The target was a TfoX N-terminal domain-containing protein from Flavobacteriales: MTWDDALKVYDDITEACNGFERKGKKMIYTSSNGYMFTLLNKDGEIGIRLPKEKTAKFMETYNTGFYYSYGAKMKDYVLVPESLWSNKKLMVNYFEQSFAYVNSLPPK

The starting binder was a nanobody (VHH) of 116 residues: EVQLVESGGGLVQPGRSLTLSCAASGFTISTAWMGWYRQAPGKQRELVAAINSNGTYYADSVKGRFTISRDNAKNSIYLQMNSLRPEDTALYYCAAFIKDSDRVYWGQGTQVTVSS

Predicted starting complex, target first:
Amino acid sequence: MTWDDALKVYDDITEACNGFERKGKKMIYTSSNGYMFTLLNKDGEIGIRLPKEKTAKFMETYNTGFYYSYGAKMKDYVLVPESLWSNKKLMVNYFEQSFAYVNSLPPK
Amino acid sequence: EVQLVESGGGLVQPGRSLTLSCAASGFTISTAWMGWYRQAPGKQRELVAAINSNGTYYADSVKGRFTISRDNAKNSIYLQMNSLRPEDTALYYCAAFIKDSDRVYWGQGTQVTVSS
């Protein structure tokens, strides 16, 4: 899958979400309350920020791991397997869970 | 103007039930992400339950005990809280996330105290 194809998937998901929209041109992300919470990295991989307990469960459930961007492990981000991307309802649900999570954190 | 007004809080004994209400004005809730958050003294605010057109969400600590619902005709959401425990004691906030807005709207909160 090309990076442009991955961006189309990412945008399709974010457009179906409520309360936020995609930002950036080179660094593609969503943010709220001063925190980023989803990302599309340069390798065309989607990352989602979740509470620590939820990250462990997500990784176990979908057999995936930590998310990296520009060589750095992103704290509390999970790598979303491409096999999940076609399940738009599931992807929207996780994006919105992440959005709700960062809004529980102290504003930055 | 967007406003969220919570009500229904109070002092209750463990094991009892309460229903919280949040009346919204200035927007239509049917197309918004709506949620209940809570904050106990000295603790970080946490998401309790959320509802939108895609479904509902519940924190693990409240699953099976709390139910979020909405009534689009009254432009309101509710939190039914059953089997209340002392650890549910908190200030409960209604929140709204509206499409095409870059801000989150919060109510002032309603206090729930669970104590013998």

The site lay along the target's helical stretch from K89 to S104, together with residues E15 to E21, where another helix runs into a loop, and the lysines K54 and K57. At the start, binder W33 rested against target E96 and A100, framework Y37 hydrogen-bonded to the backbone of target A100, and framework D60 formed a salt bridge with target K54. The nanobody's CDR2 loop met the helix around V92 to Q97, while CDR3 reached target E15, F99 and N103.

Numbering runs sequentially along each chain and follows no antibody scheme. Every structure and outcome here was computed by a prediction model, and none was verified in the laboratory. Each variant was built on the current lead, meaning the best design so far, and compared with it.

The first variant carried F97I in CDR3, replacing a phenylalanine that lay against target F99 and N103. The mutation was predicted to be deleterious. The variant could not be placed reliably on the target, so there were no new contacts to read. Isoleucine is also hydrophobic, but it is shorter and branches near the backbone, and it probably could not cover the same surface as a flat ring.

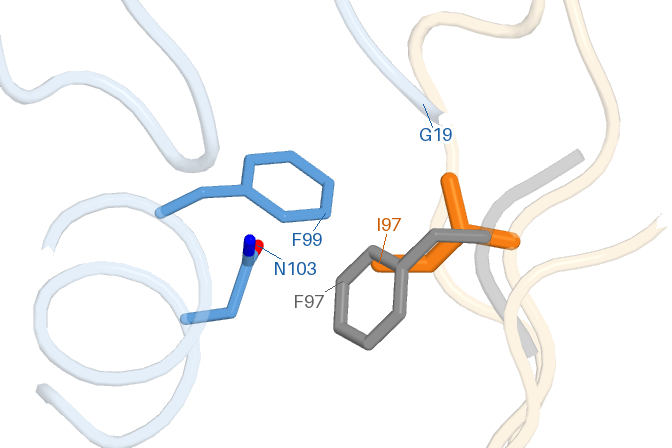
F97I is shown with the old side chain in gray, the new one in orange, and target G19, F99 and N103 in blue. Dashes in these pictures mark polar contacts in a single prediction; the description keeps to bonds found in a majority of the models.

The next variant combined N54E, F97I and I98V. Besides the F97 contacts, these positions supplied the packing of N54 against target V92 and a glancing contact between I98 and target G19. The predicted effect was negative, and no dependable pose emerged. F97I had been harmful alone and could have accounted for this, leaving the other two mutations unjudged.

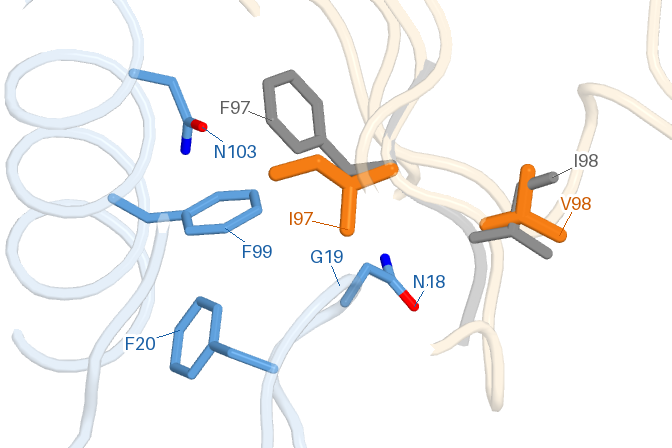
F97I and I98V are overlaid on the earlier pose, beside target N18, G19, F99 and N103.

D100Y changed a CDR3 aspartate that had no consistent contact with the target. It was predicted to be beneficial, and this variant became the current lead. The tyrosine only grazed target E21, and binder W33 lost its packing against target E96, so the contacts did not readily explain the gain. One possibility was that removing a negative charge near E21 relieved some repulsion.

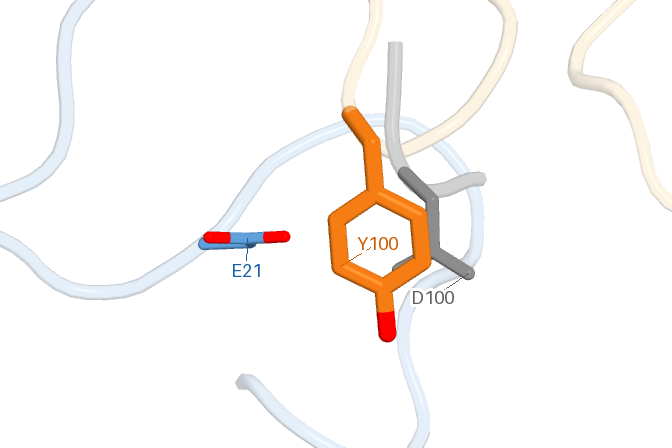
D100Y is shown near target E21.

Two conservative CDR2 mutations, S53T and Y57F, were then made together. S53 had hydrogen-bonded to target N18, and Y57 had leaned on target Q97. The pair was predicted to be neutral and was not kept. Both new residues preserved those interactions, and binder N52 gained contact with target N18. Threonine retains a hydroxyl and phenylalanine a ring, which was probably all that either contact required.

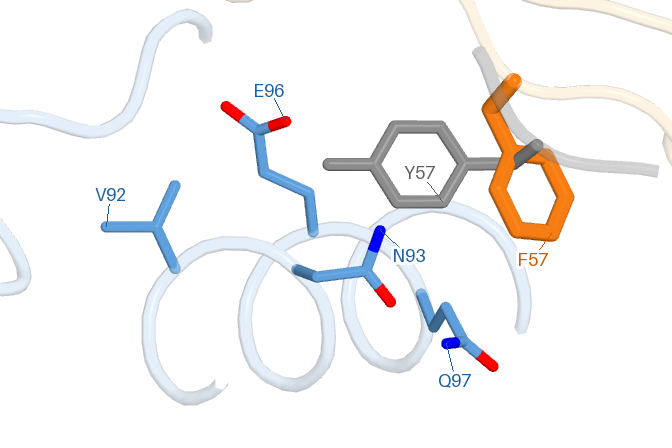
Y57F appears with target V92, N93, E96 and Q97.

N52Y and S53F put aromatic rings in place of two small polar residues, which had hydrogen-bonded to target E96 and N18, respectively. The predicted effect was strongly negative, and the binder's position became uncertain. The rings may have crowded the target while sacrificing hydrogen bonds, although the share of each mutation was unknown.

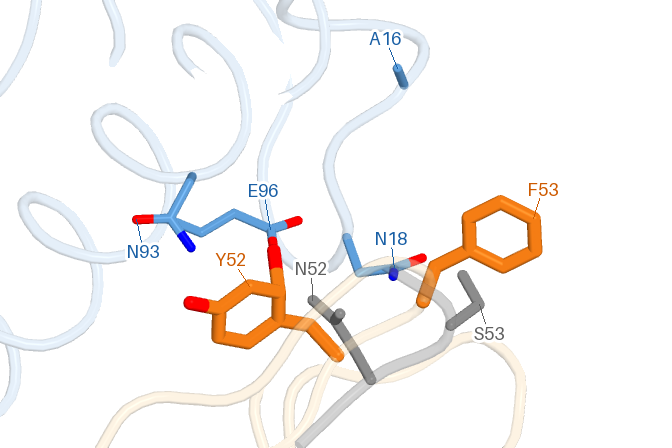
N52Y and S53F are drawn with target A16, N18, N93 and E96.

Y57N exchanged the ring that lay against target Q97 for a small amide. The prediction was essentially unchanged, and the current lead kept Y57. The asparagine formed a hydrogen bond with target N93, which may have offset the lost packing. Together with the phenylalanine variant, this suggested that binder position 57 could accept quite different side chains.

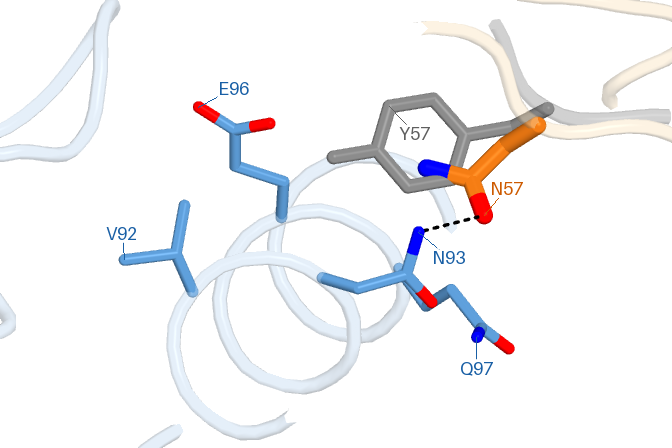
Y57N is shown alongside target V92, N93, E96 and Q97.

Another variant joined S53T and N54D in CDR2 with D102R in CDR3. In the current lead, S53 hydrogen-bonded to target N18, while N54 touched target V92 and hydrogen-bonded to target E96 and the A16 backbone. D102 had no stable partner on the target. The combination was predicted to be beneficial, and all three mutations were carried forward.

The binder shifted on the target, and R102 lay against target E21 and formed a salt bridge with it. D54 sat against target K89, while T53 had no lasting contact. Elsewhere, W33 regained target E96, N52 hydrogen-bonded to target N93, and F97 reached target N18, whereas Y37 lost its packing on target N103 and L47 left target A100. Reversing a charge near E21 was a plausible source of the gain, but three mutations and a changed pose prevented any firm assignment.

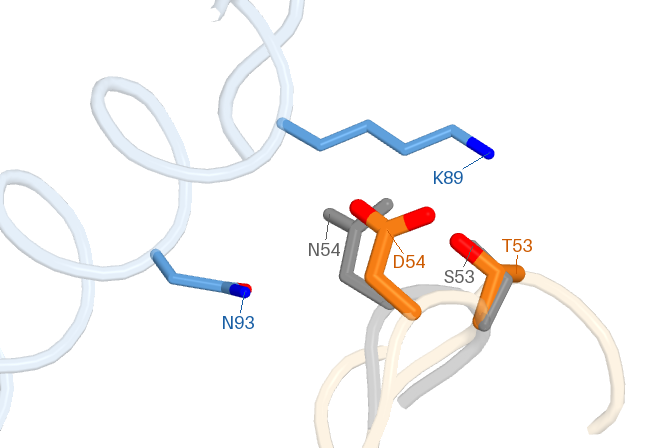
N54D and S53T are shown near target K89 and N93, with the old binder overlaid on the new pose.

In this pose, binder F97 nestled against target N18, F99 and A100, and the next variant carried F97V. This was predicted to be strongly deleterious, with no trustworthy placement of the binder. Valine was probably too small to span the target's loop and helix as the ring had done.

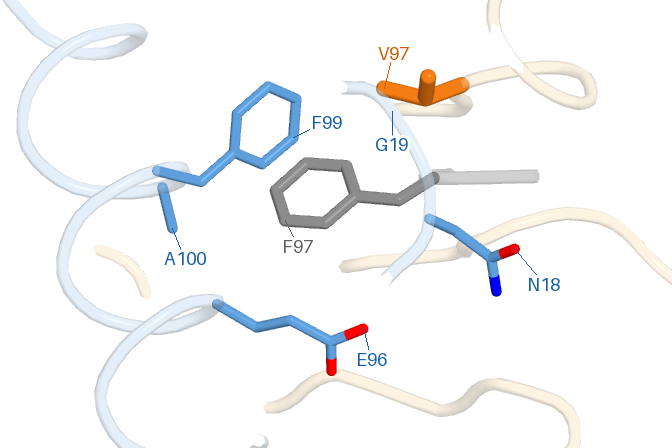
F97V is drawn among target N18, G19, E96, F99 and A100.

F97I was then tried on the current lead, replacing the same contacts with target N18, F99 and A100. Its predicted effect was large and negative, and the complex was again poorly defined. One more carbon than valine brought no rescue, suggesting that the position depended on shape as well as hydrophobicity.

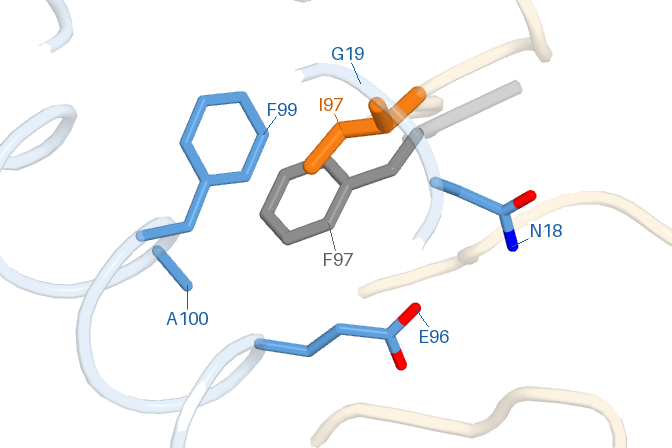
F97I is seen with target N18, G19, E96, F99 and A100.

I98H and R102E altered two other CDR3 positions. The backbone of I98 had hydrogen-bonded to that of target G19, and R102 had paired with target E21. The variant was predicted to be highly deleterious and yielded no reliable pose. A glutamate facing E21 would turn attraction into repulsion, which offered a likely explanation. Histidine could in principle keep a backbone bond, but it might also have disturbed the loop.

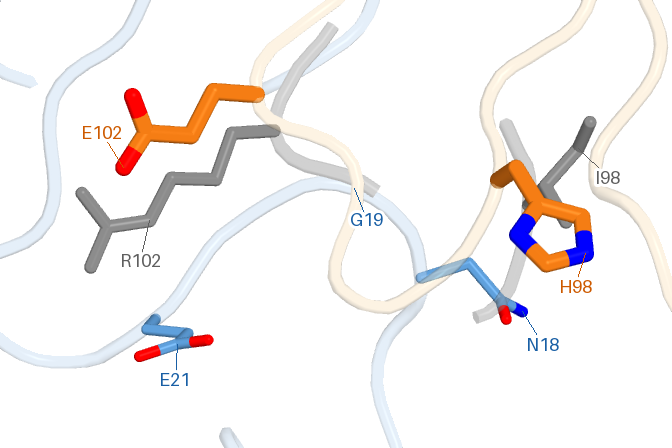
R102E and I98H appear beside target N18, G19 and E21.

F97Y added a hydroxyl to the ring that touched target N18, F99 and A100. The predicted effect was sharply negative, and the binder could not be positioned with confidence. An aromatic ring alone was therefore insufficient. The hydroxyl may have lacked room or a hydrogen-bond partner, and burying an unpaired polar group is generally costly.

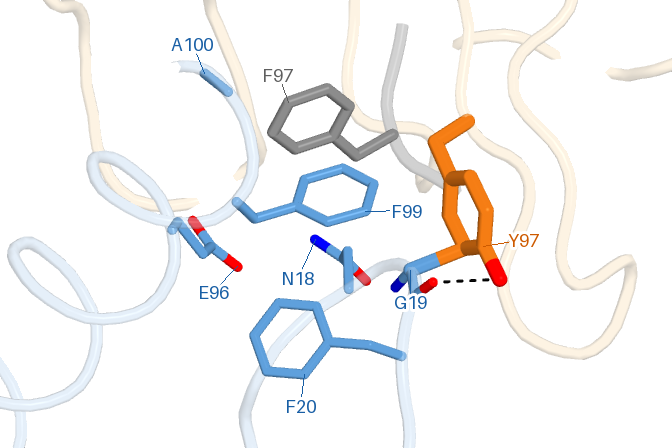
F97Y is shown with target residues including N18, F20, F99 and A100.

R103N replaced a CDR3 arginine that only brushed target G19. The mutation was predicted to be neutral and was not retained. The new asparagine made no persistent contact, so the arginine had probably contributed little. Unlike its neighbour R102, it had formed no salt bridge with the target.

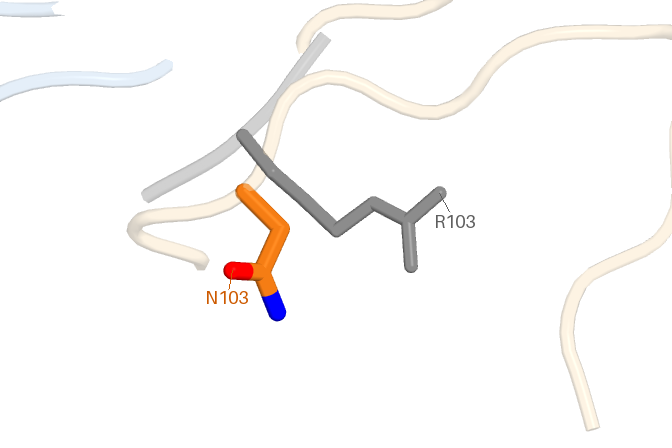
Binder mutation R103N is shown with no target residue close enough to draw.

N52E was next paired with R103I. Binder N52 had hydrogen-bonded to target N93 and E96, and R103 had its marginal contact with target G19. Together they were predicted to be strongly deleterious, leaving the pose unresolved. Since position 103 had tolerated asparagine, N52E was the likelier cause, as it would bring a longer, negatively charged side chain toward target E96. An effect of the isoleucine could not be excluded.

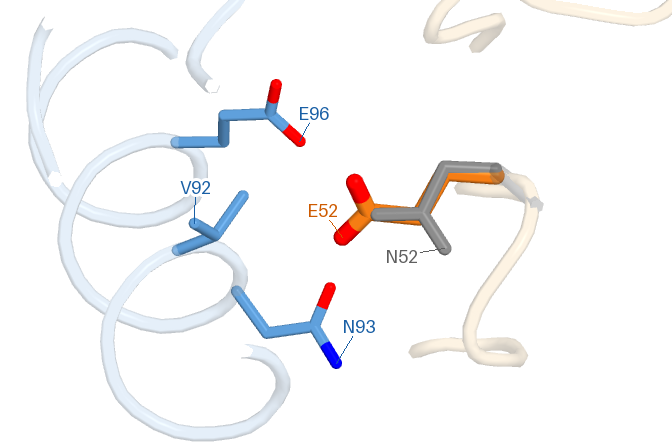
N52E is overlaid on the earlier pose, near target V92, N93 and E96.

A further variant contained N52D, F97I and K99Y. N52 had bonded to target N93 and E96, and F97 had contacted target N18, F99 and A100. K99 had hydrogen-bonded to the backbone of target E15 and, through its own backbone, to target N18. The prediction was a large negative effect, with no credible pose. F97I had already done comparable harm alone, so little could be learned about N52D or K99Y.

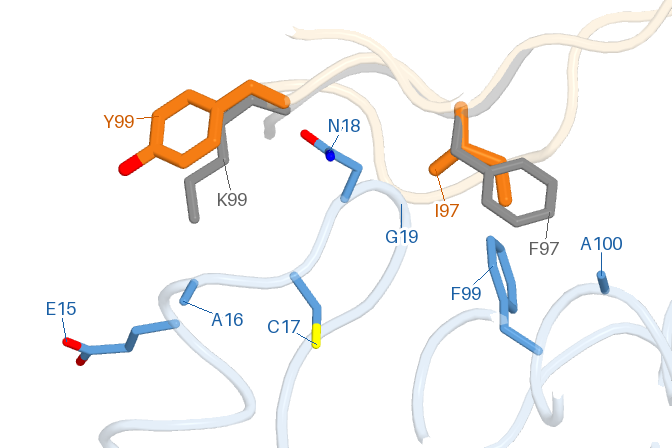
F97I and K99Y are laid onto the earlier pose, with target E15 to G19, F99 and A100.

T31Y in CDR1 came together with D54N, which restored the original CDR2 asparagine. T31 had been in faint contact with target N18, and D54 had rested on target K89. The predicted effect was positive, and the variant became the current lead. Y31 still only skimmed target N18, and N54 still lay against target K89. The contacts thus left the improvement unexplained, and neither mutation could be credited separately.

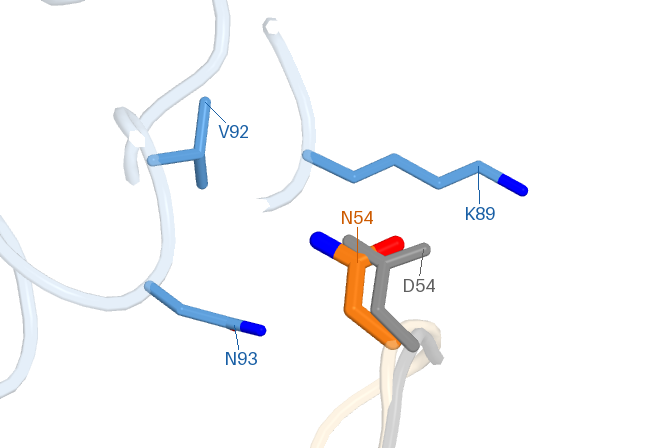
D54N is drawn with target K89, V92 and N93.

T53S and F97Y were then introduced together. T53 had no regular contact with the target, while F97 remained against target N18, F99 and A100. The pair was predicted to be strongly deleterious, and no convincing pose was found. Serine had occupied position 53 in earlier leads, whereas F97Y had been damaging alone, making the tyrosine the probable cause.

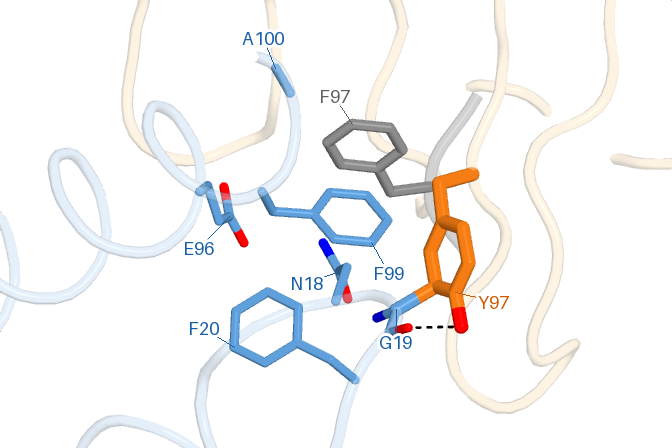
F97Y appears with target residues including N18, G19, F99 and A100.

The best design overall carried T31Y, S53T, D100Y and D102R. It was predicted to be far better than the starting nanobody, although its interface was modelled with only moderate confidence.

Its sequence was: EVQLVESGGGLVQPGRSLTLSCAASGFTISYAWMGWYRQAPGKQRELVAAINTNGTYYADSVKGRFTISRDNAKNSIYLQMNSLRPEDTALYYCAAFIKYSRRVYWGQGTQVTVSS

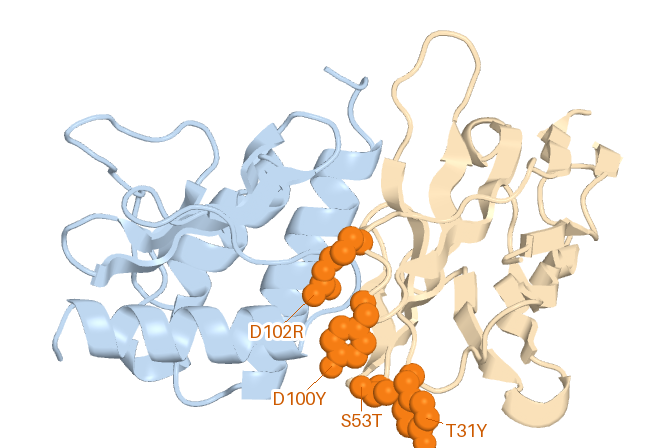
The whole final complex is shown with the target in pale blue, the binder in pale orange, and the side chains that differ from the start as orange spheres.

Against this target, the predictions most clearly favored phenylalanine at binder position 97, against target N18, F99 and A100. Less directly, they favored a small neutral amide at position 52, bonding to target N93 and E96, and arginine at 102, opposite target E21. Tyrosine was preferred to aspartate at 100, also near E21. Binder positions 57 and 103 had some freedom, while Y31 with N54 was favored only as a pair, for unclear reasons.

The rest of the modelled interface rested on binder W33, Y37, R45 and V104 along the target helix, D60 paired with target K54 and K57, and K99 bonded to the target backbone from E15 to C17. These contacts suggested packing side chains, an acid and a hydrogen-bond donor, respectively, though none was tested alone. The predictions argued against isoleucine, valine or tyrosine at binder position 97 and, on the weaker evidence of combined mutations, against bulky rings at 52 and 53 and acidic residues facing target E21 or E96.